# Fitting a minibinder to a DjlA domain protein

The target is a co-chaperone DjlA N-terminal domain-containing protein from Hymenobacter, and the sequence here may be just one domain of it. The site is a mostly helical surface near its N-terminus, where hydrophobic side chains lie among polar and charged ones.

Target sequence: MLHSLDSVACRSDGYVTEAVDEAAATIWHQQFTLLLKYLQQHPESCLRERVVWGTSAHMSTADNRAQALATFRATALDSARRAGLSSTEMVFLQKILGEVNPARLD

Starting binder, 76 residues: SDAARRFLRAFEGLSPEQQRKFLKFLAEFILAFARNGGKLDREMFREFYEIFRKNFPDDPEAERVFEQLLKILRSQ

Folding the sequences together gives this model.
Amino acid sequence: MLHSLDSVACRSDGYVTEAVDEAAATIWHQQFTLLLKYLQQHPESCLRERVVWGTSAHMSTADNRAQALATFRATALDSARRAGLSSTEMVFLQKILGEVNPARLD
Amino acid sequence: SDAARRFLRAFEGLSPEQQRKFLKFLAEFILAFARNGGKLDREMFREFYEIFRKNFPDDPEAERVFEQLLKILRSQ
């Protein structure tokens, strides 16, 4: 099913892309390991960019953006450690976390 | 793949408003599928078909998109 969402992500524009971003951010928050493993297995995926934009947009409305980003990163790293991700998977995760920025739309 | 292409073609036949609603439904369906151990049993199918029908009442184009999604699951 993630492949179905990915096919839409690769073809979407404008108005629909916003909905893809929200879907990607929702899956990241609720099924983090599933999405991370998919992205690592599919380096050509369009969903990586959608995750970065969707999660960045989600934090852009926070009262304290710097704290929201720090919490987001800490939560993701903690979830990854509990899931027993390999060192390669952790390096990949850290790259994605480095791209997330609540000010992307500023 | 042919299955992903057929899904995408059916999805692109929807209006932008329908596409946005379907993407919200798709995200929830993906999450429930993962929580159900990566399987679509009879109870989960019935639940999600009811949700689908509420979001897309009397909508044969959206029903075709849902059918293509189910075909992808069966091919996995």

The complexes and their outcomes all come from computation, and none is measured. Each round makes one mutation in the binder and compares it with the baseline, the best design so far.

## Along the binder's second helix

What is the verdict on A34I: help, hindrance or neither? A large hindrance to predicted binding. Alanine rests against the target's Q31. Isoleucine also reaches the target's L34, but the binder's I30 loses touch with the target's L2, suggesting that the bulk shifts the helix.

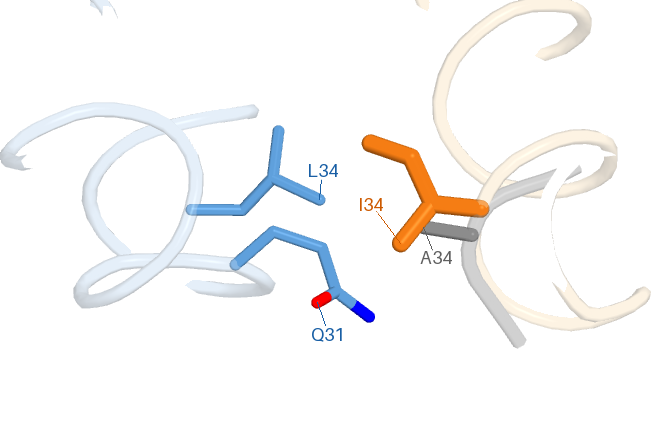
A34I beside the target's Q31 and L34, with the old side chain gray, the new one orange and target residues blue. Each close-up shows one of several predicted models, with close polar atoms joined by dashes; the text counts only contacts that most of the models share.

What is the likely effect of L31F? A large loss in predicted binding. Leucine nestles against the target's I27, Q30 and Q31, whereas the phenylalanine variant has no reliable placement. A rigid ring may not fit there.

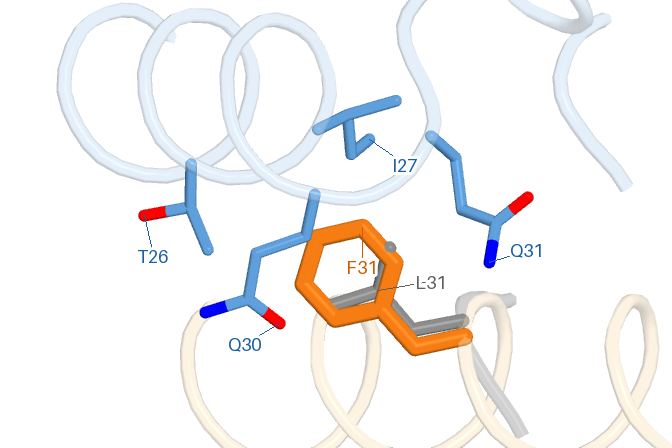
L31F with the target's T26, I27, Q30 and Q31.

Would we expect L23F to bind less well than the baseline? Yes, far weaker binding is predicted. Leucine sits among the target's V8, A19 and V20, and with phenylalanine the binding geometry becomes uncertain. This hydrophobic patch probably has little spare room.

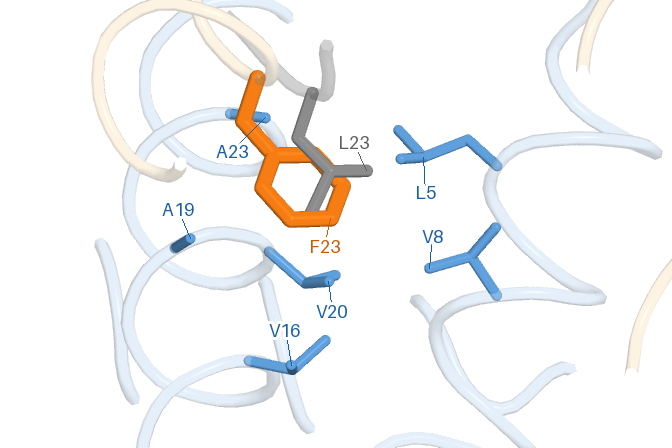
L23F amid the target's L5, V8, V16, A19, V20 and A23.

Does Q19I help, hurt or do neither? It hurts predicted binding badly. Glutamine lies against the target's V16, so a hydrophobic replacement sounds reasonable, yet no dependable complex emerges. The contacts do not explain why.

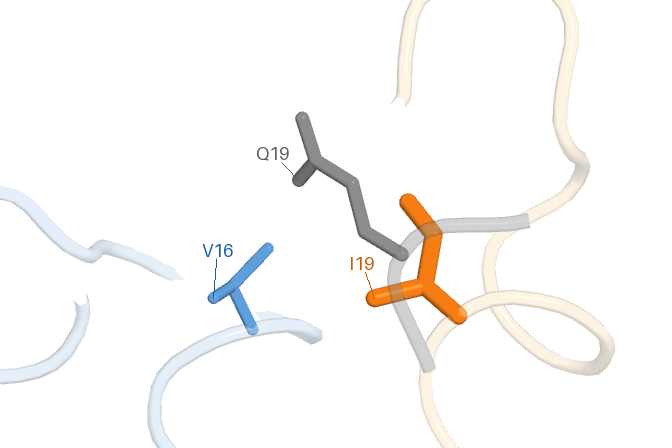
Q19I next to the target's V16.

What is F29E likely to do? It sharply weakens modelled binding. Phenylalanine helps enclose the target's M1, and the glutamate variant cannot be placed with confidence. A charge is presumably a poor substitute for a ring beside methionine's oily side chain.

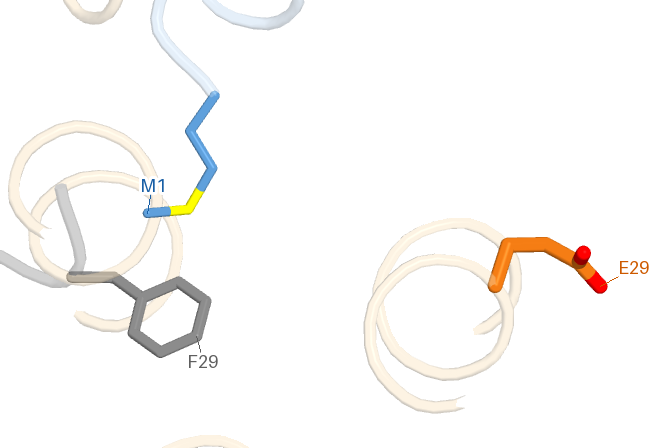
F29E laid onto the baseline's pose, with the target's M1.

## Around the rim of the hydrophobic face

Should we anticipate weaker binding from L8F, in helix 1? Yes, much weaker in the model. The ring keeps leucine's partners, the target's S7, V8 and R11, and the binder's L26 picks up the target's S4. But the binder's E12 loses its salt bridge to R11, while its L23 and I30 leave the target's V20 and L5, respectively. The larger side chain seems to unseat its neighbors.

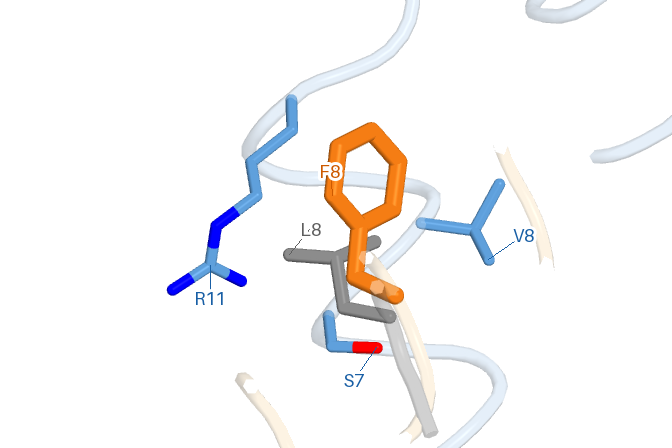
L8F against the target's S7, V8 and R11.

Is A34L a help, a hindrance or neither? A major predicted hindrance. Like isoleucine, leucine keeps the target's Q31 and adds the target's L34. Both shapes fare poorly despite the added contact, so this position apparently needs to stay small.

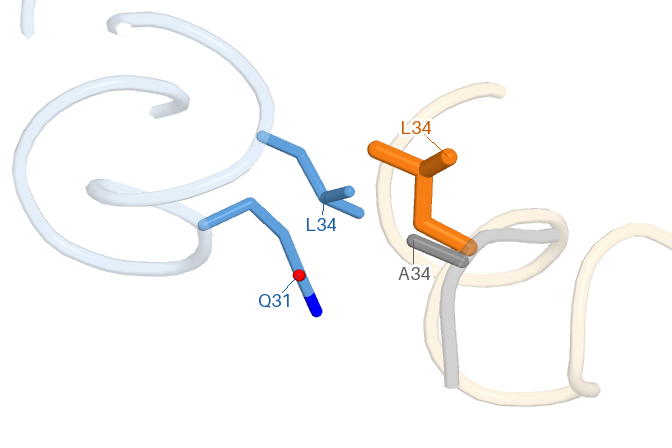
A34L near the target's Q31 and L34.

What would L69D probably do? It brings a steep fall in predicted binding. This helix 4 leucine also lines the pocket for the target's M1, and aspartate leaves the complex poorly defined. Burying a charge there may disrupt the pocket, the binder's own core, or both.

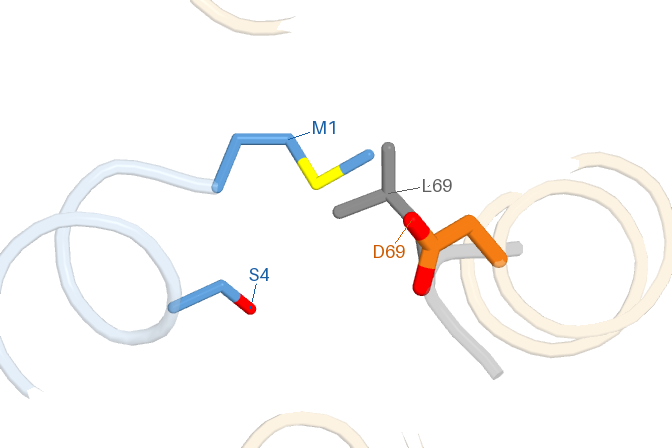
L69D with the target's M1 and S4.

## Near the target's R11 and Y15

Would R20E be expected to bind worse than the baseline? Yes, far worse. Arginine forms a salt bridge with the target's E18, hydrogen-bonds to the backbone of its Y15, and leans on Y15 and A19. The variant has no trustworthy pose, plausibly because glutamate cannot donate that bond and would repel E18.

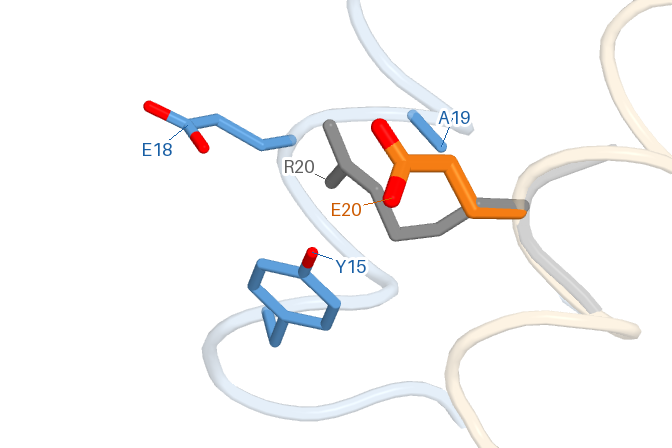
R20E laid onto the baseline's pose, with the target's Y15, E18 and A19.

How would you judge P16K? It helps predicted binding and becomes the baseline. Proline only rests on the target's Y15. Lysine preserves that packing and adds a salt bridge to the target's D13. The likely advantage is a long, flexible chain that can lie along the ring while carrying its charge to the acid.

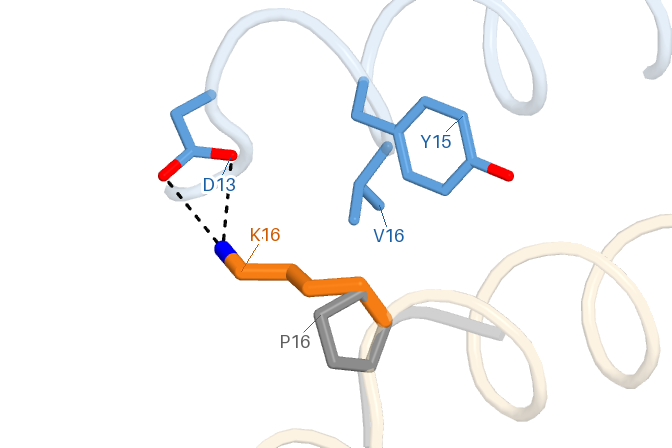
P16K with the target's D13, Y15 and V16.

What is the likely effect of E17W? No real change in predicted binding, so glutamate stays. Both side chains merely graze the target's Y15, and a big ring presumably earns little without a surface to settle on.

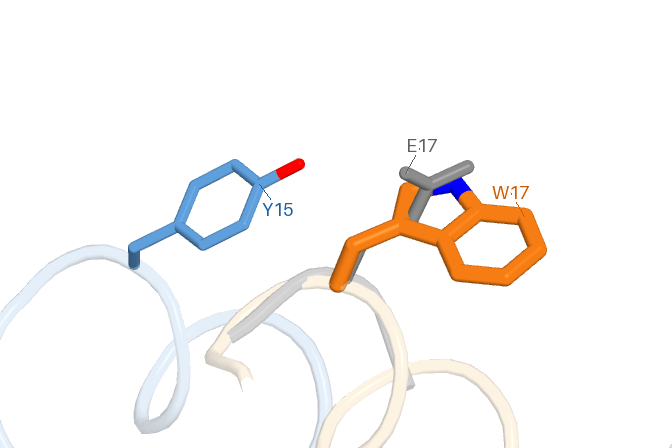
E17W near the target's Y15.

Would we anticipate weaker binding with R5E? No, comparable binding is predicted, and the baseline stands. Arginine has no lasting contact with the target, and glutamate only brushes the target's R11. Opposite charges apparently offer little when they meet so loosely.

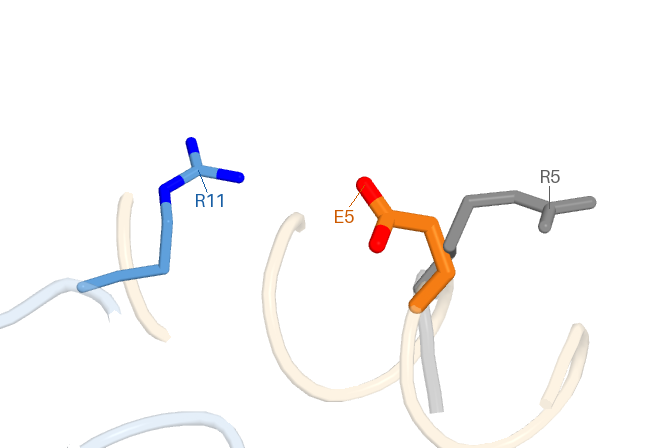
R5E near the target's R11.

## Over the target's N-terminal residues

Is F11V good, bad or neutral for binding? Very bad, by prediction. Valine still touches the target's V8, as phenylalanine does, but the binder's L23 loses the target's V20. The ring may brace the surrounding packing in a way that a smaller side chain cannot.

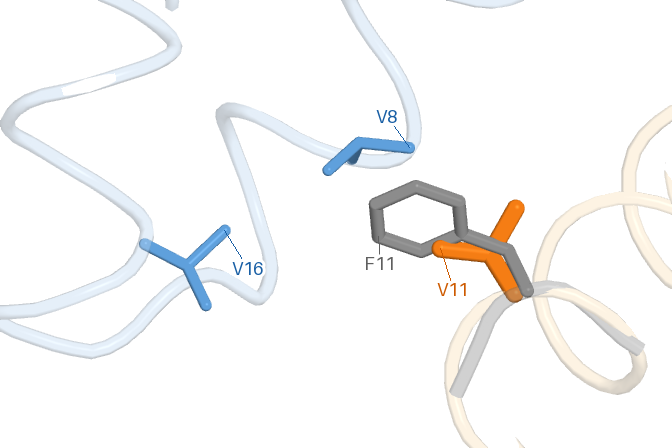
F11V with the target's V8 and V16.

What should F29E do now that the baseline carries P16K? Again, predicted binding drops steeply. The ring that covers the target's M1 is gone, and the pose is unresolved. The salt bridge at the other end of the site evidently cannot compensate.

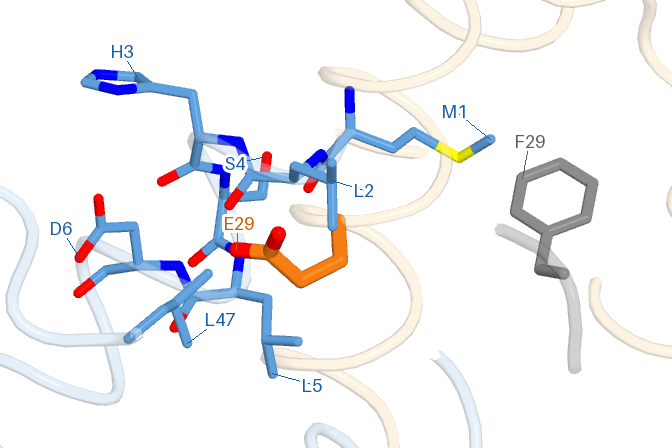
F29E laid onto the baseline's pose, with the target's M1, L2, H3, S4, L5, D6 and L47.

## Toward the ends of the second helix

Would E17S be expected to weaken binding? No, predicted binding is about the same, and glutamate remains. Serine skims the target's Y15, just as glutamate and tryptophan do. Such indifference to size and charge suggests that this position contributes little.

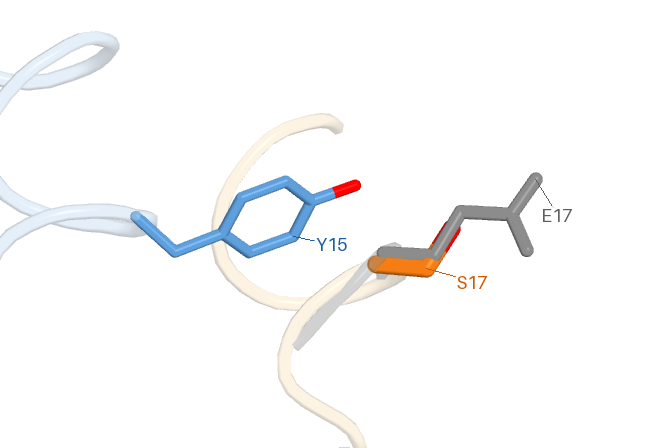
E17S beside the target's Y15.

What is your verdict on L31I? It improves predicted binding and joins P16K in the baseline. Isoleucine retains the target's I27, Q30 and Q31 and also reaches its T26, while the binder's A27 now meets I27. Recall phenylalanine's poor showing here: branching closer to the backbone, at leucine's size, seems to give a snugger fit than adding bulk.

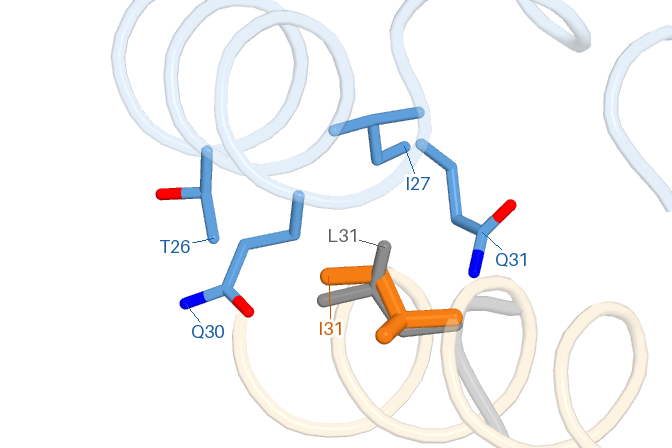
L31I against the target's T26, I27, Q30 and Q31.

What is the probable effect of R35K? Little change in modelled binding, so arginine stays. Arginine hydrogen-bonds to the target's Q30, while lysine only grazes Q30 and Q31. Meanwhile, the binder's E17 gains a hydrogen bond to the target's Y15. The changes may offset each other, or both may matter little.

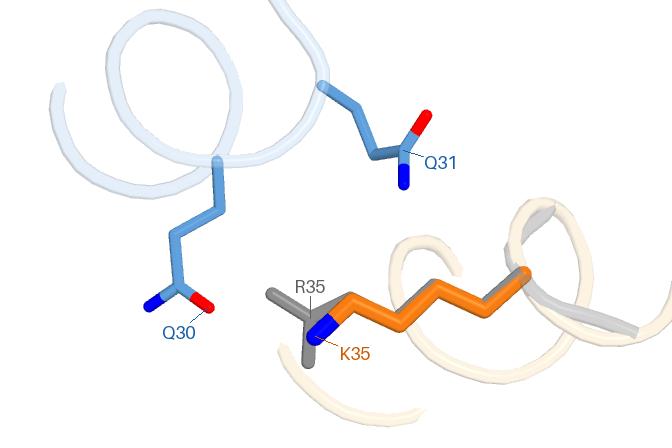
R35K with the target's Q30 and Q31.

## What the target wants from a binder

The best design is P16K/L31I, which is predicted to bind far better than the starting binder and has a confidently modelled interface.

Final sequence: SDAARRFLRAFEGLSKEQQRKFLKFLAEFIIAFARNGGKLDREMFREFYEIFRKNFPDDPEAERVFEQLLKILRSQ

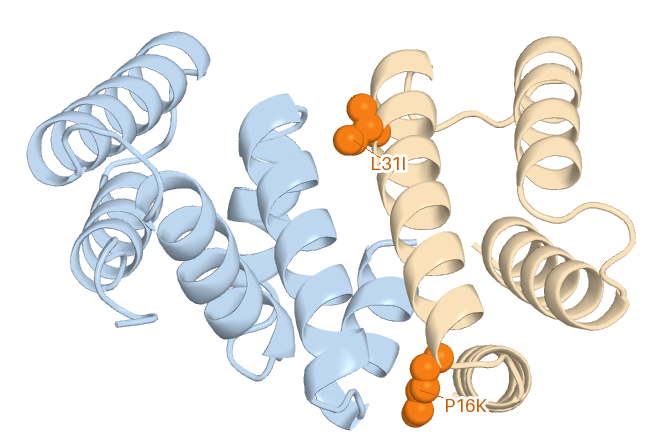
The whole final complex, with the target pale blue, the binder pale orange and the side chains at positions 16 and 31 as orange spheres.

The predictions favor a hydrophobic face with closely matched side chains. Around the target's V8, that means leucine at binder positions 8 and 23 and phenylalanine at 11. Near the target's I27 and Q31, it means isoleucine at 31 and a small alanine at 34. The target's M1 is best kept in an uncharged pocket lined by the binder's F29 and L69, along with I30, F33 and L73, which are not varied here.

Along the polar edge, the predictions favor long, positive side chains on the binder: K16 facing the target's D13, and R20 facing its E18 and Y15. The binder's E12 pairs with the target's R11, though it is never tested directly, and glutamine is preferred to isoleucine at binder position 19. Positions 5, 17 and 35 tolerate the substitutions tried.

The changes to avoid, by these predictions, are aromatic rings at 8, 23 or 31, extra bulk at 34, a smaller side chain at 11, and acids at 20, 29 or 69. An added contact appears to pay only when the rest of the interface stays well seated.